# Minibinder design against a DUF559 domain-containing protein from Actinomycetes

Target sequence: MHVQARVVDERGVVLARVDFLFDQGVIGEFDGRVKYSSHLRPGETSADVVFREKLREDALREAGWIVIRWTWAVLAHPDRLIQRIRRALDEAHRQQRPSRLWVPAA

Starting minibinder: DKEIELALLIFIEMKIEELGAQIDKKGKYFSHVDFDGEYIDPKEFLEKLLKELKKKKYKDPKLKKAGKKVIKEVKKQLKKLNN

The predicted pose of the binder on its target:
């Protein structure tokens, strides 16, 4: 398991920095981002942030990753979170996708 | 599975430290974002986590150490909230 890894495409272009990366093809994301207004870029609306985050997640799935997300609520139940990760790892193994590319955090 | 659990305990400790910083900056309450956008009560969350961690009987020395660190951090933040 790697933290803050960078997912790349076939050309080496960084698609995203992710919270957790499992080599077997699973990305884990902590969805504890505060309200979308706190992630605004200059001139950006909350709707723009939502759309940008959707495109990011779609790109990760198109690159062959299984994406799981968790919130503060599930952190109070670590065993449930472990089970979710295990299920995602089993699914990634069944898919047998060999071309999931990433590089370590800088 | 020990490696996954160890990494999650380290992650949880980091998030409790971040929660503590938010409590210091924004007061007792802050919101978390999930699909429902529900308000989180920091005291209630920390009490639930502490209860779950105390149920765990880790045999692995690294897991024991990591679990104790999380419990210590949780108790530290609860002390701030209980004044």

All structures and binding outcomes here were predicted by computer, not measured.

## 1. D1S and F45I

With D1S and F45I made together, the starting design was predicted to remain the better binder. At the binder's tip, Ser1 only grazed the target's Arg86, as Asp1 had. In its second helix, Phe45 had covered the target's Trp72, Leu75 and Ala76, whereas the smaller Ile45 reached only Trp72. The binder also moved, and the loss could not be assigned to either swap. Both were dropped.

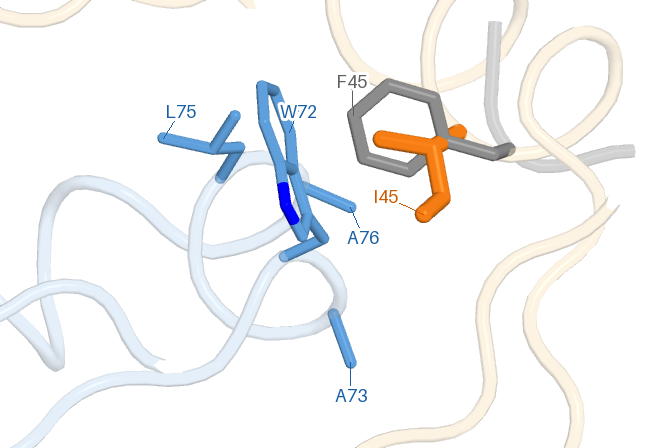
F45I beside the target's Trp72, Leu75 and Ala76, with the old side chain gray, the new one orange and target residues blue. In every panel, a dashed line is a polar contact in that particular model; the text goes by what most predictions agree on, which may be fewer bonds.

## 2. F11I and L19M

Carrying F11I and L19M, both in the first helix, the mutant was predicted to bind better than the starting design. Ile11 kept the target's Phe20 and Trp70, gave up Phe30 and Leu75, and added Met1. Met19 lay against the target's Trp72, like the leucine before it. The binder resettled, bringing its Ile4 against the target's Ile82, Arg86 and Leu89. Removing the bulky ring may have allowed a better seating, though neither swap was tested alone. Both were carried forward.

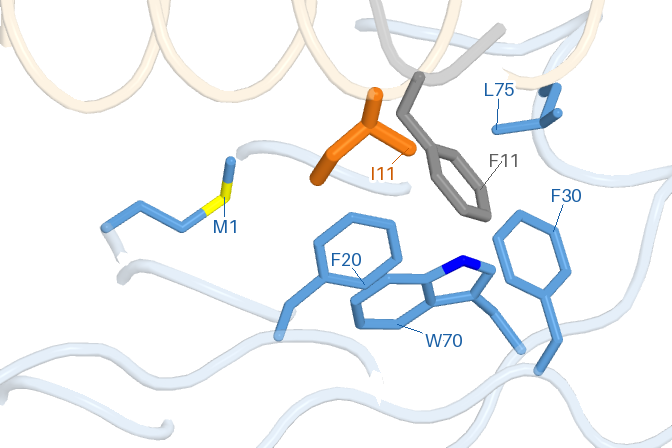
F11I among the target's Met1, Phe20, Phe30, Trp70 and Leu75.

## 3. D36W

Grafting D36W onto the best design so far left its modelled grip about the same. The binder's loop residue Asp36 had only brushed the target's Gly32, Arg33, Val34 and Trp72, and tryptophan found no lasting partner. A large ring probably offers little without a surface to bury it against. The swap was not kept.

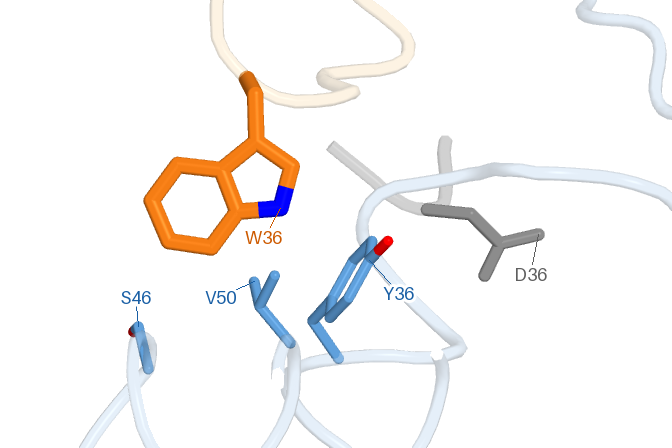
D36W near the target's Tyr36, Ser46 and Val50, with the old binder laid onto the new pose.

## 4. E38G

The E38G mutant was expected to bind about as avidly as the best design so far. Glu38, in the binder's second strand, had hydrogen-bonded to the backbone of the target's Trp72, and glycine lost that link. The bond may have been worth little, as exposed ones often are when water competes for them. Glu38 stayed.

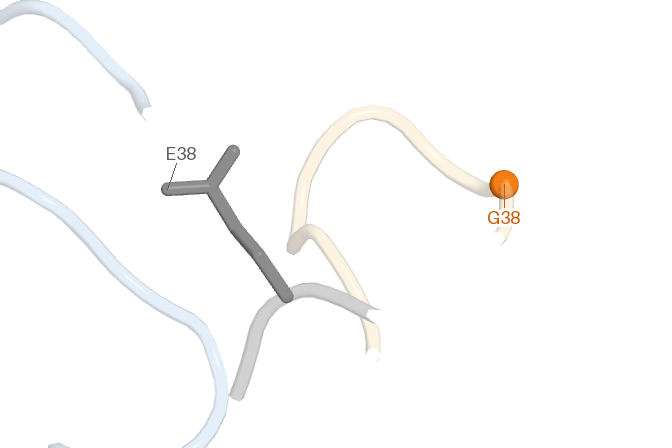
E38G, with the old binder laid onto the new pose and no target residue close enough to draw.

## 5. Y39N and I40V

With Y39N and I40V, the mutant roughly matched the best design so far in predicted binding. In the binder's second strand, neither Tyr39 nor Asn39 held on to the target, while Val40 preserved the contact Ile40 had made with the target's Trp72. The shorter hydrophobic side chain seemed sufficient, but neither swap was adopted.

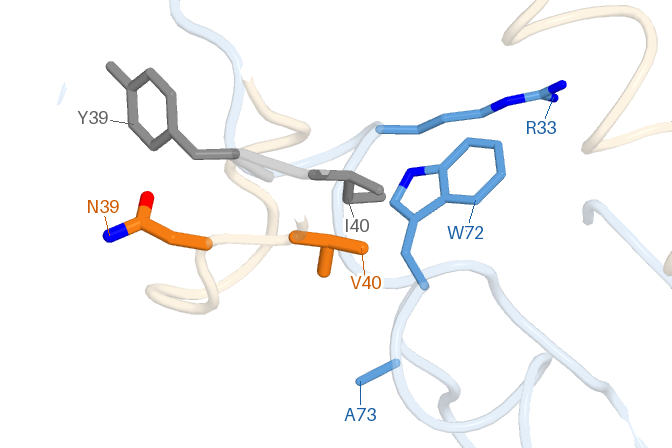
Y39N and I40V near the target's Arg33, Trp72 and Ala73.

## 6. I11M and M14F

Carrying I11M and M14F, the binder was predicted to bind worse than the best design so far. Met11 retained the target's Phe20 and Trp70 but lost Met1. One helical turn along, Phe14 retained the target's Phe20 but lost Val3, which Met14 had reached. Weaker coverage of the target's N-terminal residues may explain the decline, although either swap could have been responsible. Both were discarded.

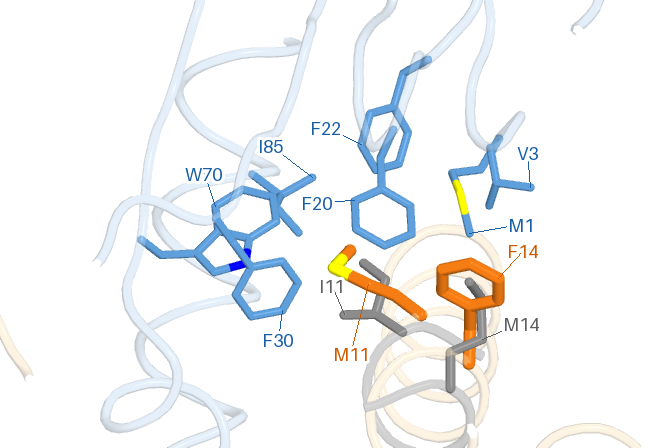
I11M and M14F beside the target's Met1, Val3, Phe20 and Trp70.

## 7. D34Y

Adding D34Y to the best design so far made little difference to its predicted hold. Position 34, in the binder's first strand, had no persistent contact with the target as either aspartate or tyrosine, which probably explains why trading a charge for a ring mattered so little. Asp34 was retained.

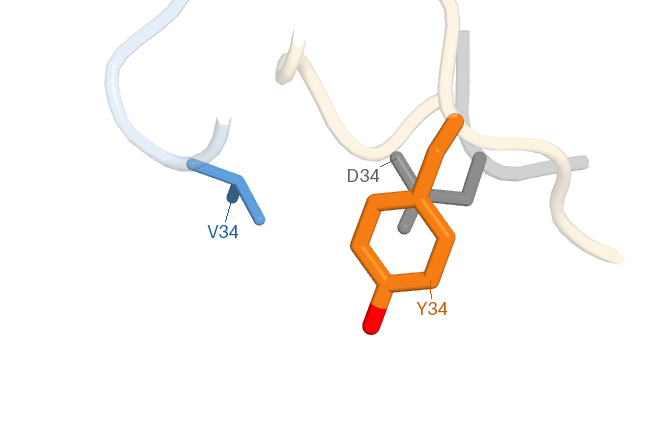
D34Y near the target's Val34.

## 8. A7W

The A7W mutant was expected to bind about as tightly as the best design so far. Trp7, in the first helix, met the same target residues as alanine, Met1 and Phe22, while the binder's Ile11 lost touch with the target's Trp70. The site apparently had room for bulk without rewarding it, and Ala7 stayed.

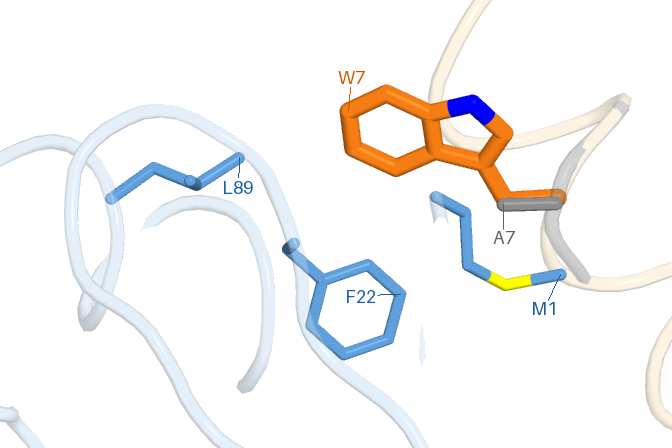
A7W beside the target's Met1, Phe22 and Leu89.

## 9. F45I

With F45I alone, the mutant was predicted to outperform the best design so far. Ile45 kept the target's Leu75 and released Trp72 and Ala76. Elsewhere, the binder's Leu49 gained the target's Leu75 and Pro78, and its Glu5 formed a salt bridge with the target's Arg86. The smaller side chain may have let the second helix settle more favorably.

The swap was carried forward. Its first appearance, in mutant 1, had included D1S and lacked F11I and L19M, so either the partner swap or the background could explain the different result.

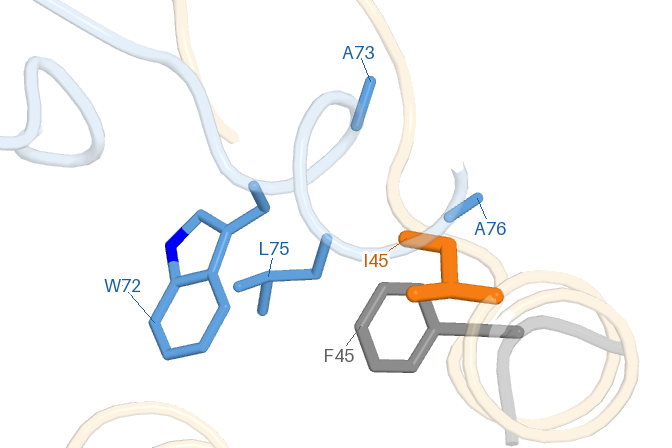
F45I beside the target's Trp72, Ala73, Leu75 and Ala76.

## 10. L8W

Carrying L8W, the binder was predicted to bind far worse than the best design so far. Leu8, in the first helix, had nestled against the target's helical Leu81 and Ile82. Tryptophan kept Ile82 but exchanged Leu81 for Pro78. The binder's Glu5 lost its salt bridge, and its Leu49 lost the target's Leu75 and Pro78. The ring was probably too large for the spot and disturbed both binder helices. Leu8 stayed.

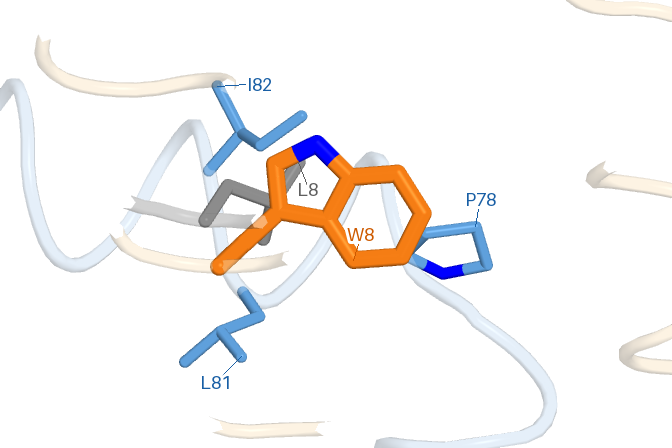
L8W against the target's Pro78, Leu81 and Ile82.

## 11. I11L and K15V

Grafting I11L and K15V onto the best design so far greatly loosened its modelled grip. Leu11 traded the target's Met1 and Phe30 for Leu81. Val15 kept the lysine's target partners, Phe30, Trp72 and Leu75, and added Val74. However, the binder shifted, parting its Glu5 from the target's Ile82 and Arg86, and its Met14 from Val3. Altered shape at these central positions may have unseated the first helix, and valine is also a poor helix former. The two effects could not be separated, and both swaps were dropped.

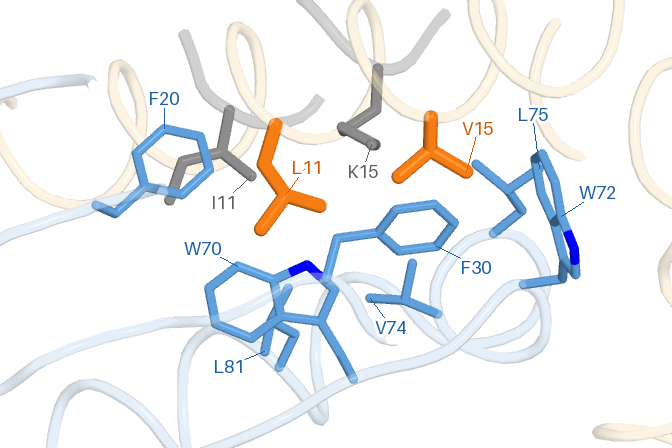
I11L and K15V among the target's Phe20, Phe30, Trp70, Trp72, Val74, Leu75 and Leu81.

## 12. E52K

The E52K mutant was expected to bind less avidly than the best design so far. Lys52, in the second helix, kept the glutamate's contact with the target's Pro78, and added a salt bridge to Asp79 and a hydrogen bond to the Ala76 backbone. These seemingly favorable contacts did not explain the decline. Glu52 was retained.

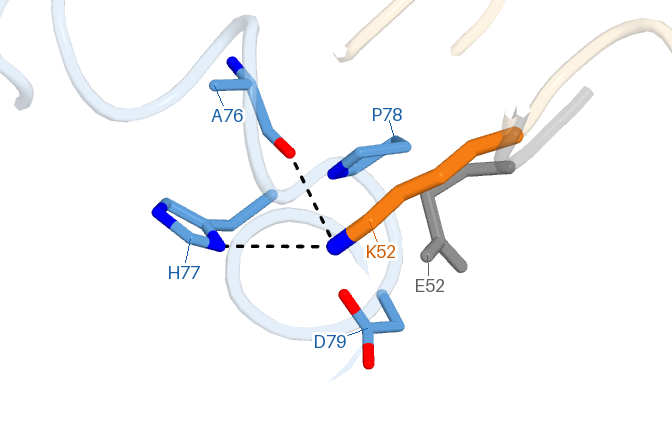
E52K near the target's Ala76, Pro78 and Asp79.

## 13. E18I and K48Y

With E18I and K48Y, the best design so far remained by far the better predicted binder. Glu18, in the first helix, had rested against the target's Trp72, and Lys48, in the second, against its Ala76. The mutant could not be placed reliably on the target, so there were no new contacts to explain the loss or single out a swap. Neither was kept.

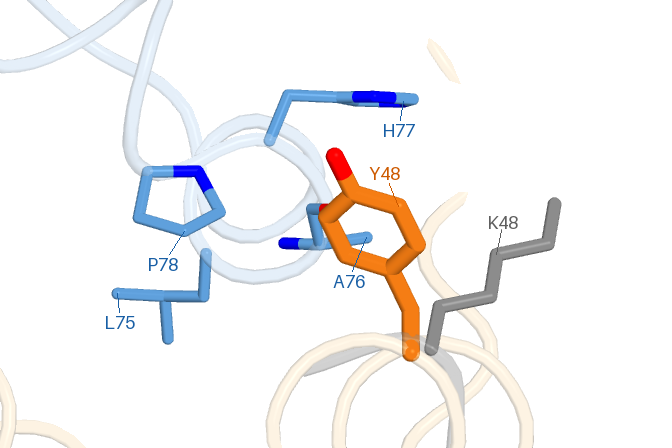
K48Y near the target's Leu75, Ala76, His77 and Pro78, with the mutant laid onto the earlier design's pose.

## 14. M19E

Carrying M19E, the binder was predicted to bind worse than the best design so far. Glu19 still touched the target's Trp72, but the binder's Met14 lost the target's Phe20, and its Glu5 lost Ile82 and Arg86. A carboxylate probably suited the aromatic surface less well than methionine or the original leucine, both nonpolar. Met19 stayed.

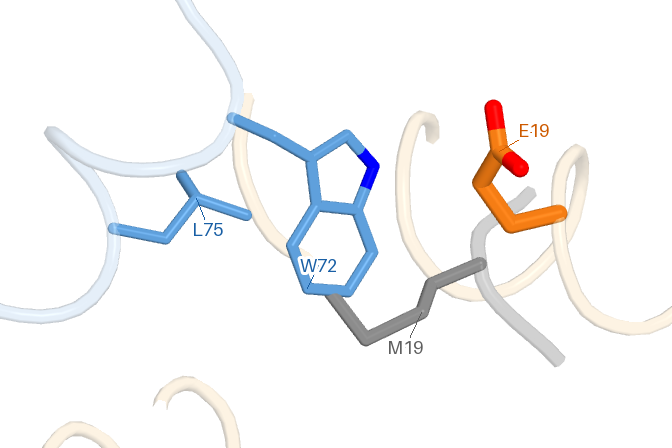
M19E beside the target's Trp72 and Leu75.

## 15. K15M

Grafting K15M onto the best design so far improved its predicted grip. Met15 kept the target's Phe30, Trp72 and Leu75 and extended to Trp70 and Val74. The binder's Ile12 and Ile16 also closed on the target's Leu75, and its Glu18 reached the target's Phe30.

Methionine offers much of lysine's length and flexibility without bringing a charge into a hydrophobic pocket, which probably accounted for the gain. Given the result with valine in mutant 11, shape may matter as well as hydrophobicity, although I11L clouded that comparison. K15M was carried forward.

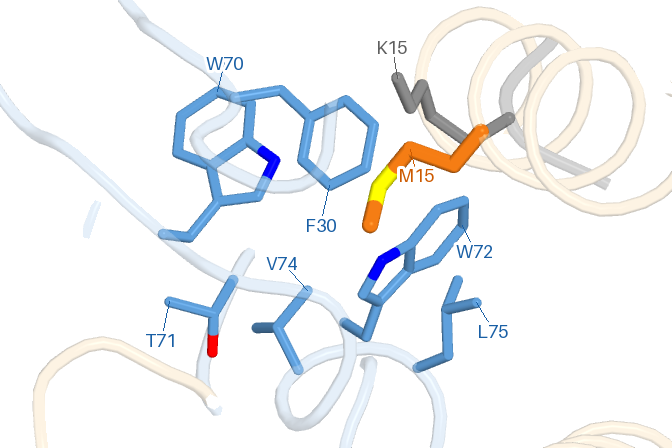
K15M among the target's Phe30, Trp70, Trp72, Val74 and Leu75.

## 16. I4L

The I4L mutant was expected to bind about as avidly as the best design so far. Near the start of the first helix, Leu4 kept the target's Ile82 and Arg86 and exchanged Leu89 for Ile85. Either aliphatic isomer seemed able to cover this face of the target's helix, and Ile4 was retained.

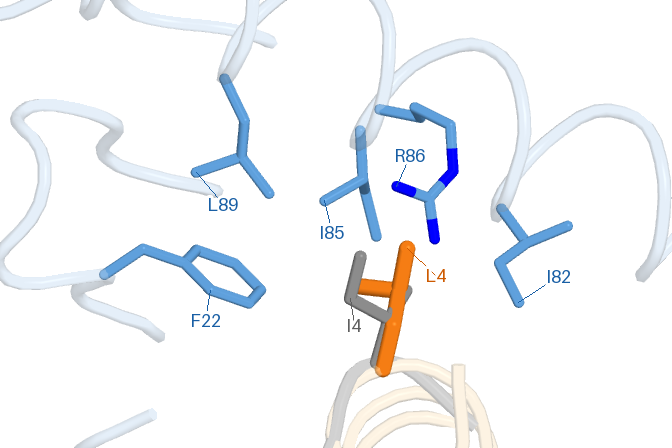
I4L against the target's Ile82, Ile85, Arg86 and Leu89.

## 17. I11Y and K26E

With I11Y and K26E, the mutant fell far behind the best design so far in predicted binding. Tyr11 kept the target's Phe20 and Trp70, even hydrogen-bonding to the latter, but lost Met1. The binder's Ile4 came away from the target's Ile82 and Arg86, and its Ala7 from Phe22. Lys26 had only skimmed the target's Val34, and Glu26 made no lasting contact. A ring at position 11 may have propped up the helix, consistent with mutant 2, but the charge reversal could also have contributed. Both swaps were dropped.

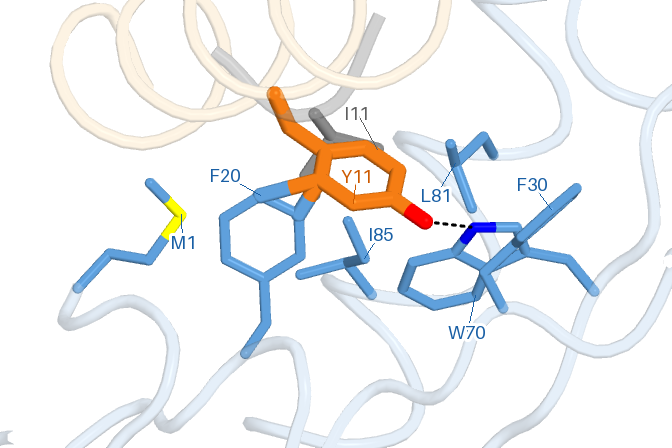
I11Y among the target's Met1, Phe20, Phe30 and Trp70.

## 18. Q22A

Carrying Q22A, the binder was predicted to bind much like the best design so far. Alanine removed the hydrogen bond from Gln22, late in the first helix, to the backbone of the target's Gly32. The binder's His32 meanwhile gained the target's Gly32 and Arg33, perhaps compensating. The bond appeared dispensable, but Gln22 stayed.

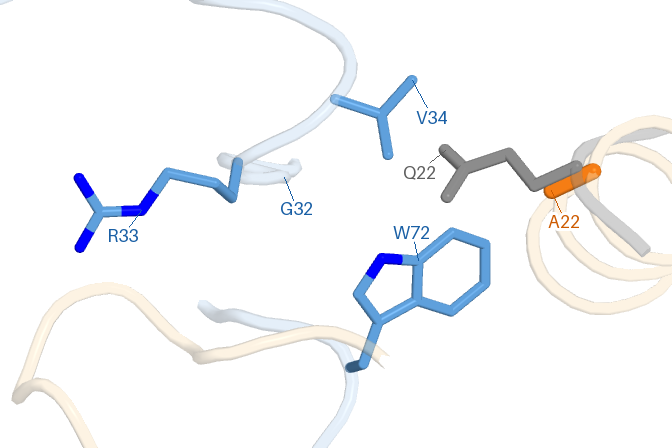
Q22A near the target's Gly32, Arg33, Val34 and Trp72.

## 19. A7L and E18K

Adding A7L and E18K to the best design so far weakened its modelled hold. Leu7 touched the target's Met1 and Phe22, as alanine had. Lys18 kept the target's Phe30 and Trp72 and formed a salt bridge with Asp19, but lost Arg33. Since position 7 had earlier tolerated tryptophan, E18K was the likelier cause, perhaps because glutamate better suited the nearby positive Arg33. It was not tested alone, and neither swap was kept.

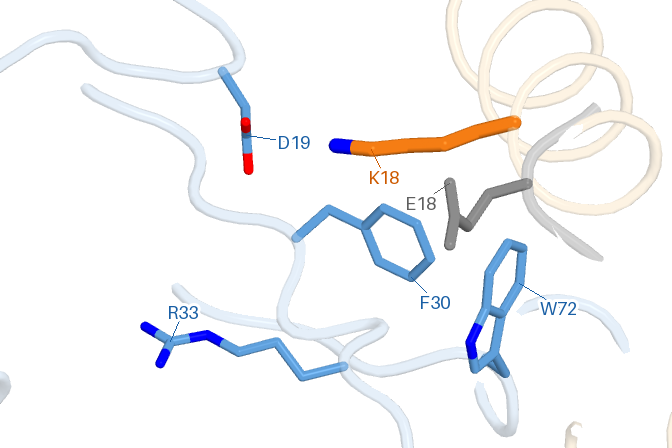
E18K among the target's Asp19, Phe30, Arg33 and Trp72.

## The final design

The best design overall was mutant 15, which combined F11I, K15M, L19M and F45I. It was predicted to bind far better than the starting design, with a confidently modelled interface.

Final sequence: DKEIELALLIIIEMMIEEMGAQIDKKGKYFSHVDFDGEYIDPKEILEKLLKELKKKKYKDPKLKKAGKKVIKEVKKQLKKLNN

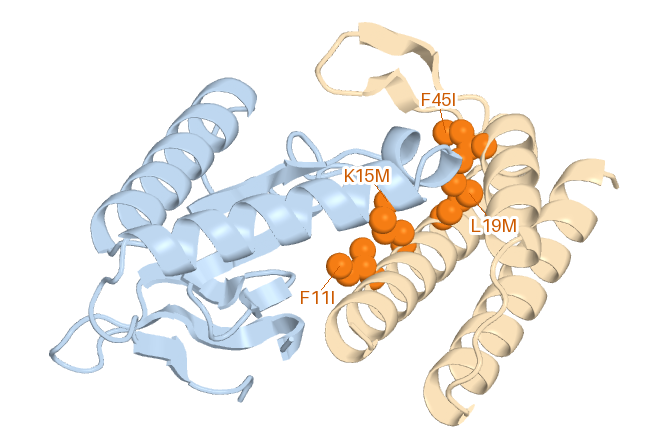
The final complex, with the target pale blue, the binder pale orange and the side chains that differ from the start as orange spheres.

## What this target wants from a binder

The predictions favored a well-fitted, largely nonpolar face along the binder's first helix. At its center, Met15 filled the space among the target's Phe30, Trp70, Trp72, Val74 and Leu75. Ile11 and Met14 covered the target's Phe20 and N-terminal residues, and Met19 lay against its Trp72. Position 8 did best with leucine against the target's Leu81 and Ile82, while position 4 accepted isoleucine or leucine. In the binder's second helix, Ile45 and Leu49 beside the target's Leu75 were favored once Ile11 and Met19 were present.

The predictions argued against tryptophan at binder position 8, lysine at 15 or 52, and glutamate at 19. More tentatively, because the evidence came from paired swaps, they favored keeping Ile11, Met14, Glu18 and Lys48. Changes at binder positions 22, 34, 36 and 38 to 40 made little difference, as did tryptophan at 7. A new salt bridge or hydrogen bond was no guarantee of better predicted binding, and the modelled gains came with flexible or modestly sized hydrophobic side chains.